User: The target is a nucleotide-binding protein from Thermoprotei: MQRKKTLRVLFDTNFLLLPARYNLNIIEGIADLLNSPYEPVVLYSTIRELRKLAERGGKIGRFSRLALKICEKLVILNDAEIEGDVDQKIVELATKLGLIVATNDVELRRKLREKGVSVIFFREKDRRLDIEGDPYYNK

The starting nanobody, numbered sequentially like the target, is: EVQLVESGGGVVQPGGSLRLSCVASRIDFDFYSMAWYRQTPGNQRDWLATIKNSGSARYADSVKGRFTVSRDNAKNTVYLQMNSLRPEDTALYYCRDALGLYWGQGTLVTVSS

Co-folded model of the target and the binder:
Amino acid sequence: MQRKKTLRVLFDTNFLLLPARYNLNIIEGIADLLNSPYEPVVLYSTIRELRKLAERGGKIGRFSRLALKICEKLVILNDAEIEGDVDQKIVELATKLGLIVATNDVELRRKLREKGVSVIFFREKDRRLDIEGDPYYNK
Amino acid sequence: EVQLVESGGGVVQPGGSLRLSCVASRIDFDFYSMAWYRQTPGNQRDWLATIKNSGSARYADSVKGRFTVSRDNAKNTVYLQMNSLRPEDTALYYCRDALGLYWGQGTLVTVSS
Repeated sequence: MQRKKTLRVLFDTNFLLLPARYNLNIIEGIADLLNSPYEPVVLYSTIRELRKLAERGGKIGRFSRLALKICEKLVILNDAEIEGDVDQKIVELATKLGLIVATNDVELRRKLREKGVSVIFFREKDRRLDIEGDPYYNK
Repeated sequence: EVQLVESGGGVVQPGGSLRLSCVASRIDFDFYSMAWYRQTPGNQRDWLATIKNSGSARYADSVKGRFTVSRDNAKNTVYLQMNSLRPEDTALYYCRDALGLYWGQGTLVTVSS
């Protein structure tokens, strides 16, 4: 057992759009927030959502294509065996694997917190990252 | 400032259908997931459904199979199609952005014989 395990952060679709939308380095920002290196991860289903958005014109298409380039350097978790929508898969894998989840979706955050999963979110008014929960609290 | 305006509420008999609309203004709508809530006379505000900007949807168990959420990004509009309505669906219905920043004023649905 590691004395301190490497934290892993699972990104949802809209969180991966933040770098282009707000000119942010969310990868470094999360490391600063956690005061530690971490492994950014993404679900295969989240990549599929980004590919759908990337087919659109305008800002959403362009920013989604940039998000997909970021994903090329992330660890991709295989979620083929998990039934349900992408958010159900996020809750299941984060709970089972002890992942932190980066999301701004209020209902997803509530569900994750009910399961003891720490959540990183972006406060758009303040342009700040924040965390709810203790990222080192695992059982 | 962002505004969310719900419409389409009214009085309907049990078993009937209604379609609610929510028009969003002053928001980059394509970047936001949107959600529907309702507040019952017992002062509860319950999440019903979320629709992602990708078009994927998720539902509360209480409405699965009866309610369908959809969106039209060209019109900045989210819809809630409500079928097989029951008296317990009587409530004030709100739309909300999924970030939890903005609420609409609500539209009243009454299901009564």

Advisor: All structures and shifts in binding here come from computation, not measurement.

User: What do F31L and S54K do to the nanobody?

Advisor: Predicted affinity falls sharply. In the starting binder, F31 in CDR1 nestles among target R21, K59, I60 and F63, while S54 in CDR2 meets target K52 and L53. The mutant has no reliable pose, so either substitution could be responsible.

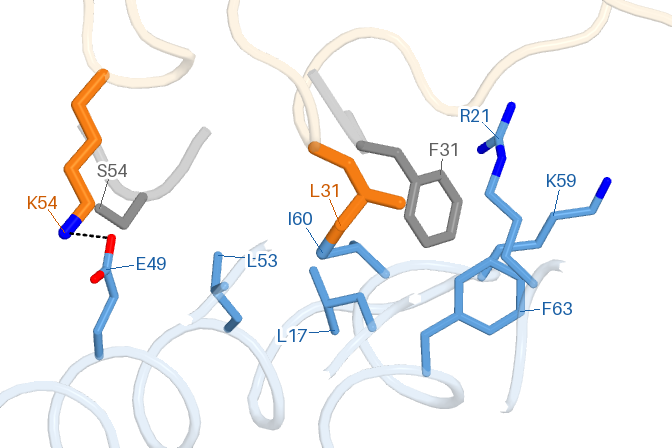
F31L and S54K (old side chains gray, new orange) near target E49, L53, I60 and F63 (blue). Dashes in these pictures mark polar contacts in a single prediction; the text counts only contacts that most of the models share.

User: What about D28E with S33N?

Advisor: Predicted affinity rises, and this becomes the running best. In CDR1, D28 only grazes target K59, whereas the longer E28 forms a salt bridge with it. N33 keeps serine's hydrogen bond to target N14, and binder F31 gains contacts with target N14 and L17. Glutamate's reach may help, though the two effects are not separated.

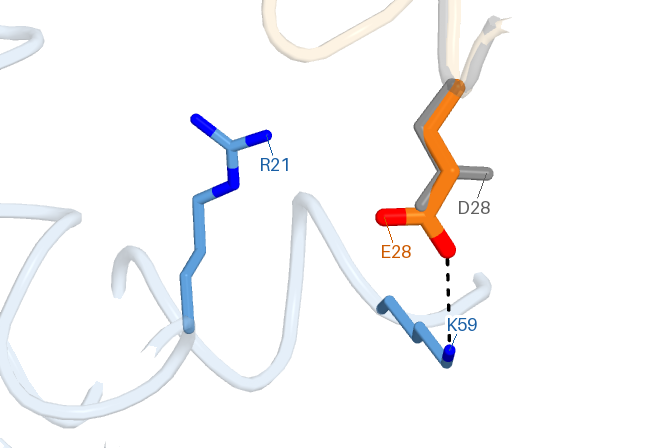
D28E beside target R21 and K59.

User: And K52P, in CDR2?

Advisor: Predicted affinity falls steeply, with no dependable pose. Binder K52 forms salt bridges with target E49 and D87. Proline can donate a hydrogen bond to neither and may distort the loop.

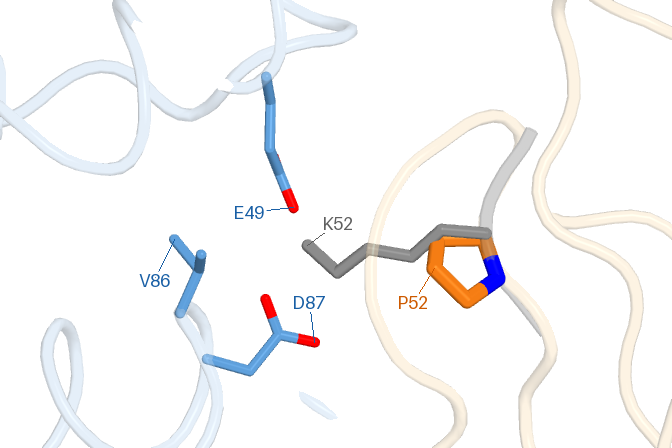
K52P overlaid on the earlier pose, near target E49 and D87.

User: How do E28Y and D30E fare?

Advisor: They bring a large fall in predicted affinity. Tyrosine removes the charge that pairs with target K59, and glutamate lengthens a side chain resting on target I60. The mutant's own contacts are uncertain.

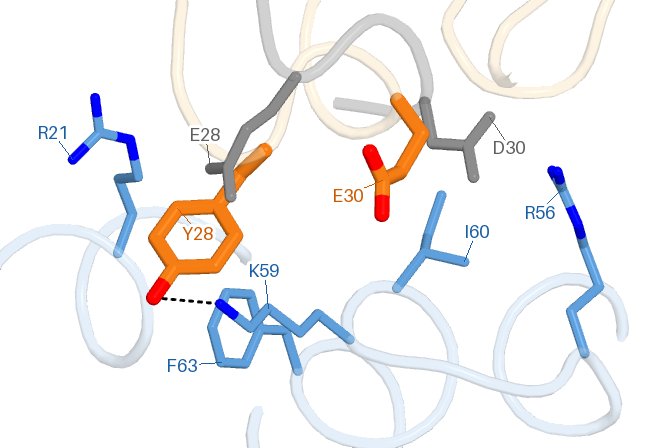
E28Y and D30E near target R21, K59 and I60.

User: What happens with F31S and G100V?

Advisor: Predicted affinity falls far, and the binder cannot be placed confidently. Serine lacks the ring that lies against target L17, I60 and F63. Valine adds bulk in CDR3, where glycine only brushes target V106.

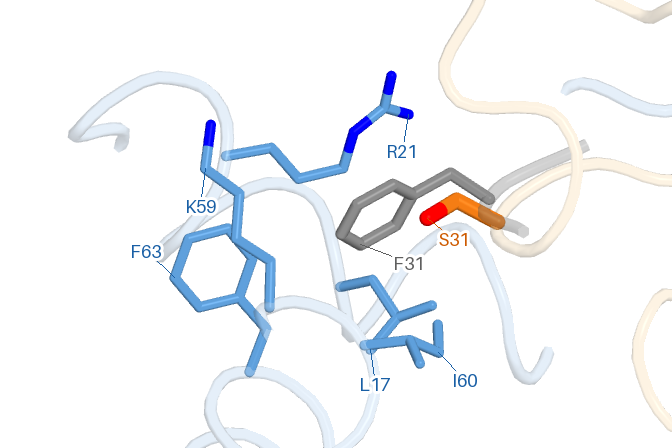
F31S overlaid on the earlier pose, among target L17, I60 and F63.

User: And F31Y with S56D?

Advisor: Again predicted affinity falls sharply. Y31 still touches target L17 and R21 but loses K59, I60 and F63, perhaps because its hydroxyl fits poorly. In CDR2, S56 scarcely meets target E49; D56 puts a like charge beside it while pairing with target K52. Binder N33 and N53 also lose their hydrogen bonds to target N14.

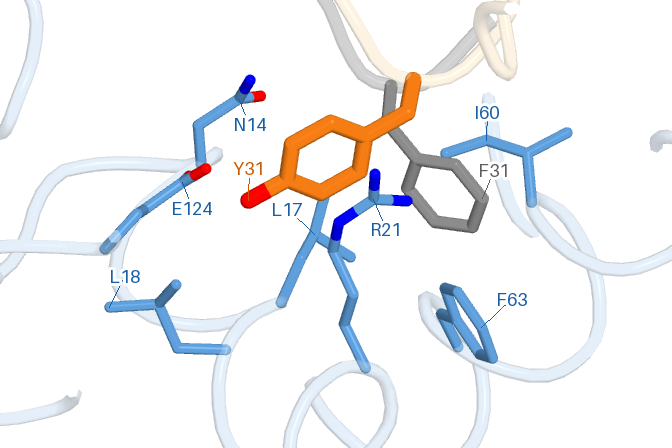
F31Y among target L17, R21, I60 and F63.

User: What do R58Y and L101R do?

Advisor: Predicted affinity holds about level, so neither is kept. In CDR2, Y58 lies against target D85 and D87 but gives up arginine's salt bridges to D87 and D105. In CDR3, R101 turns a marginal contact with target E124 into a salt bridge. Loss and gain may cancel.

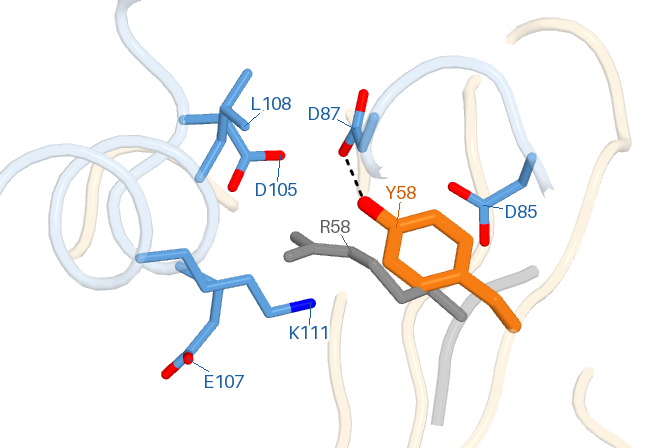
R58Y near target D85, D87 and D105.

User: How about F31L with N33A?

Advisor: Predicted affinity falls heavily, leaving no trustworthy pose. Leucine replaces the flat ring against target I60 and F63, and alanine lacks the amide that can bond to target N14. Both losses could matter.

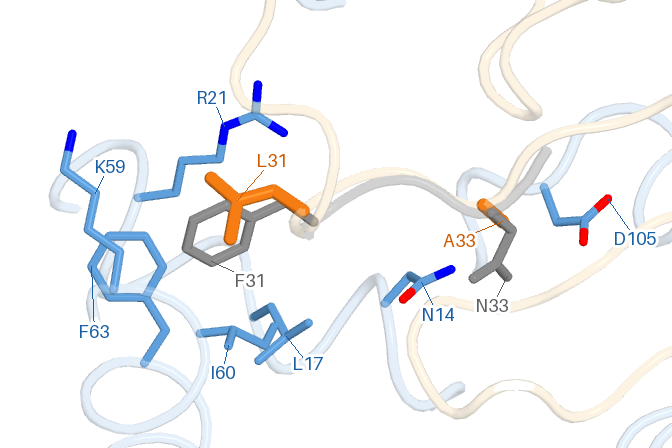
F31L and N33A near target N14, I60 and F63.

User: And F31S alone?

Advisor: It suffices for a steep fall in predicted affinity. No clear pose emerges, but a small polar serine presumably cannot cover the hydrophobic patch of target L17, I60 and F63 as phenylalanine does.

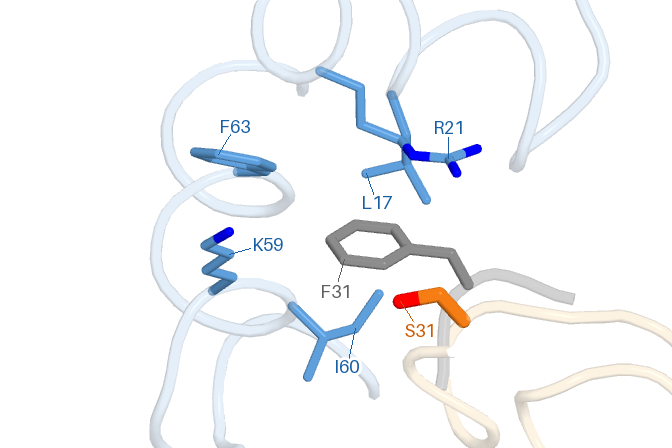
F31S laid onto the earlier pose, with target L17, R21, K59, I60 and F63.

User: What about R96W and A98R, in CDR3?

Advisor: Predicted affinity falls a long way. Binder R96 hardly contacts target V106, while binder A98 bonds to it backbone to backbone. Bulkier side chains might prevent that close approach, but the mutant's pose is too uncertain to tell.

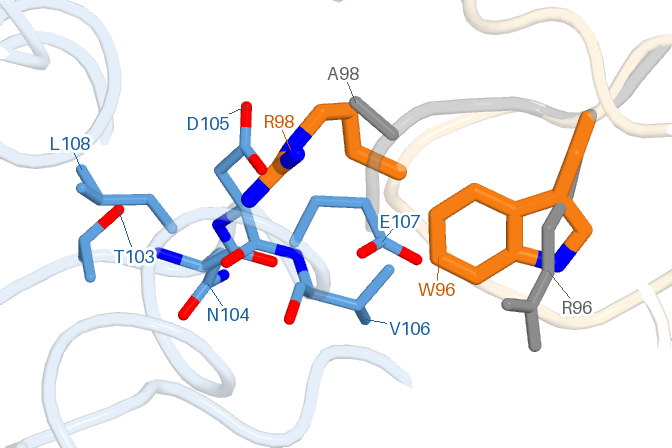
R96W and A98R overlaid on the earlier pose, near target D105, V106 and E107.

User: What comes of L99Y with G100E?

Advisor: Predicted affinity is essentially unchanged, and the running best stands. In CDR3, L99 rests on target N104 and E124; Y99 lies against N104 and D105 and hydrogen-bonds to target N14. E100 gains contact with target V106 but sits near E107, which may repel it.

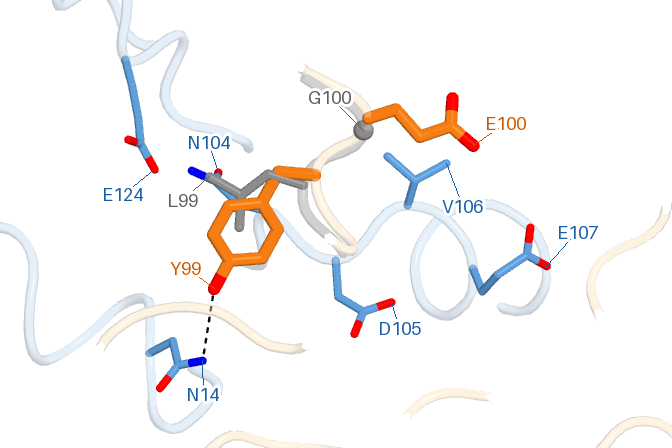
L99Y and G100E near target N14, N104, V106 and E107.

User: And S54N?

Advisor: Predicted affinity falls. Binder S54 skims target E49, K52, L53 and R56, and asparagine settles against L53. Binder R58 also comes near the like-charged target K111, but the contacts do not clearly explain the loss.

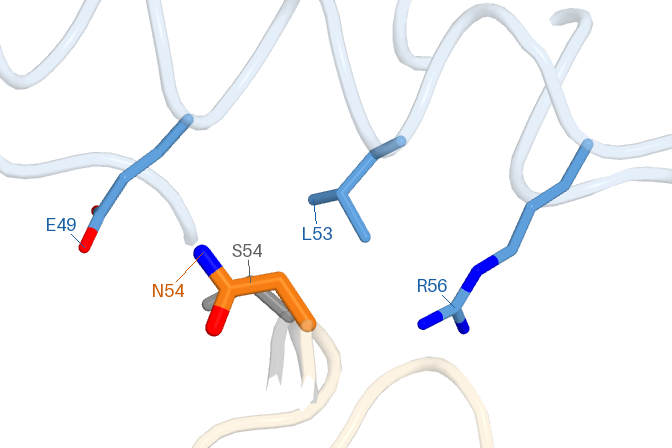
S54N beside target E49, L53 and R56.

User: What does E28Q do?

Advisor: The result is a large fall in predicted affinity. Q28 loses the salt bridge to target K59 and finds no stable partner, while binder F31 loses touch with target L17. Glutamine is about glutamate's size, so the charge appears to matter.

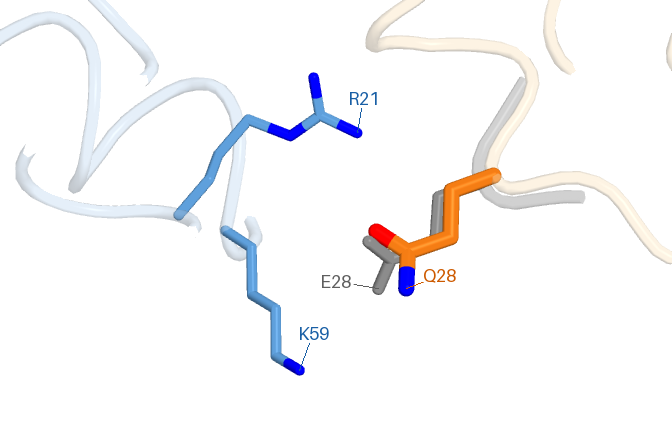
E28Q beside target R21 and K59.

User: And L99Y by itself?

Advisor: Predicted affinity rises, making this the running best. Tyrosine keeps the contact with target N104, trades E124 for D105, and both touches and hydrogen-bonds to target N14, though binder F31 loses its backbone bond there. This suggests G100E offset the benefit earlier.

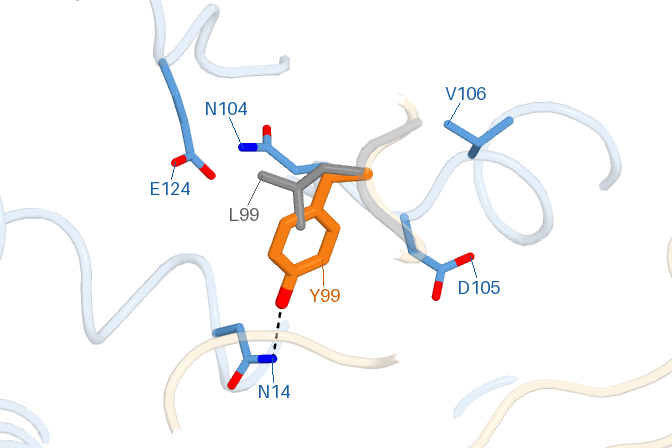
L99Y among target N14, N104, D105 and E124.

User: What about K52H with Y99K?

Advisor: Predicted affinity rises again, and both are carried forward. Binder H52 replaces lysine's salt bridges to target E49 and D87 with hydrogen bonds. K99 gives up target N14 but forms a salt bridge with E124, despite the target's positive R21 nearby. Binder E28 now also pairs with R21, while binder Y32 loses its hydrogen bonds to R21 and E124. Neither substitution can take sole credit.

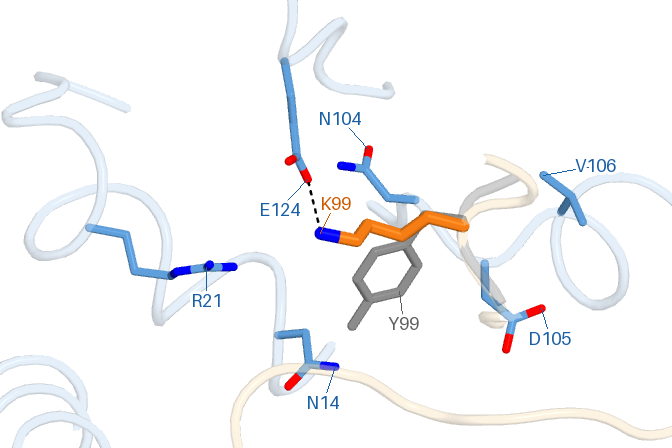
Y99K near target N14, R21, N104 and E124.

User: How do F31I and R58Q fare?

Advisor: Predicted affinity falls sharply, without a credible pose. Branched isoleucine may fit poorly where the ring meets target I60 and F63, and neutral glutamine cannot keep arginine's salt bridges to target D87 and D105.

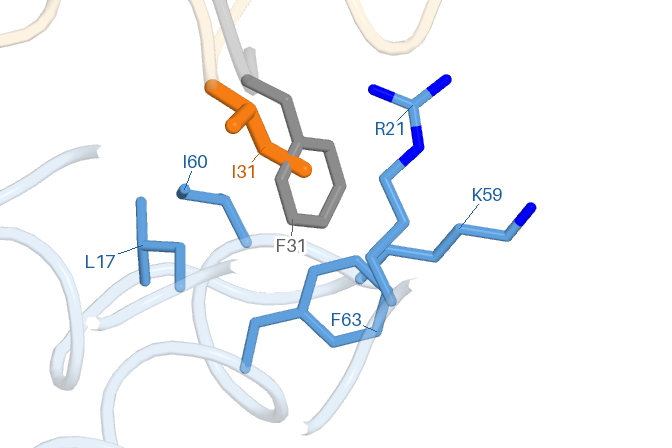
F31I among target L17, I60 and F63.

User: And K99L?

Advisor: Predicted affinity falls far below the running best. Leucine still touches target N104 and E124, but the salt bridge to E124 is gone. That attraction apparently outweighs any repulsion from target R21.

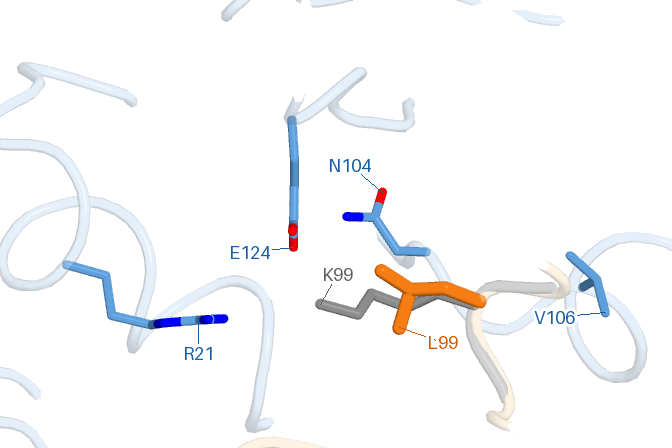
K99L near target R21, N104 and E124.

User: Which design is best overall?

Advisor: The one carrying D28E, S33N, K52H and L99K, with a confidently modelled interface and predicted affinity far above the start: EVQLVESGGGVVQPGGSLRLSCVASRIEFDFYNMAWYRQTPGNQRDWLATIHNSGSARYADSVKGRFTVSRDNAKNTVYLQMNSLRPEDTALYYCRDAKGLYWGQGTLVTVSS

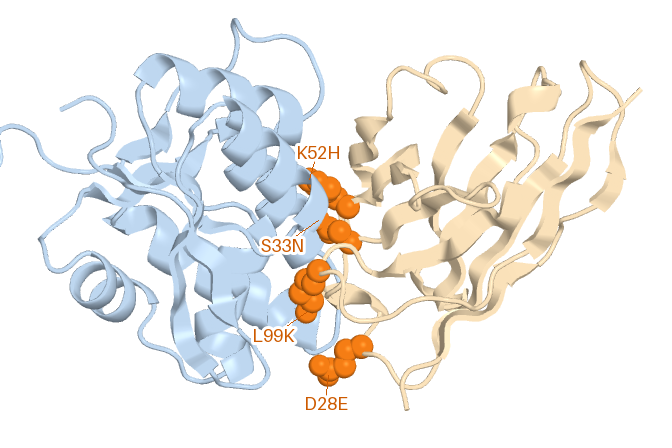
The final complex, target pale blue and binder pale orange, with changed side chains as orange spheres.

User: What does this target want from a binder?

Advisor: The predictions favor phenylalanine at binder position 31, against target L17, I60 and F63; glutamate at 28, reaching target R21 and K59; and lysine at 99, pairing with target E124, at least alongside binder H52. Single substitutions support all three.

With less direct evidence, they favor a hydrogen-bond donor at binder position 52 for target E49 and D87, asparagines at 33 and 53 for target N14, arginine at 58 for target D87 and D105, and a small residue at 98 beside target V106. Framework Y37 and W47 contact target E107 but are untested.

The predictions argue against replacing binder F31, neutralizing E28 or K99, and placing proline at 52, asparagine at 54 or, probably, an acid at 100.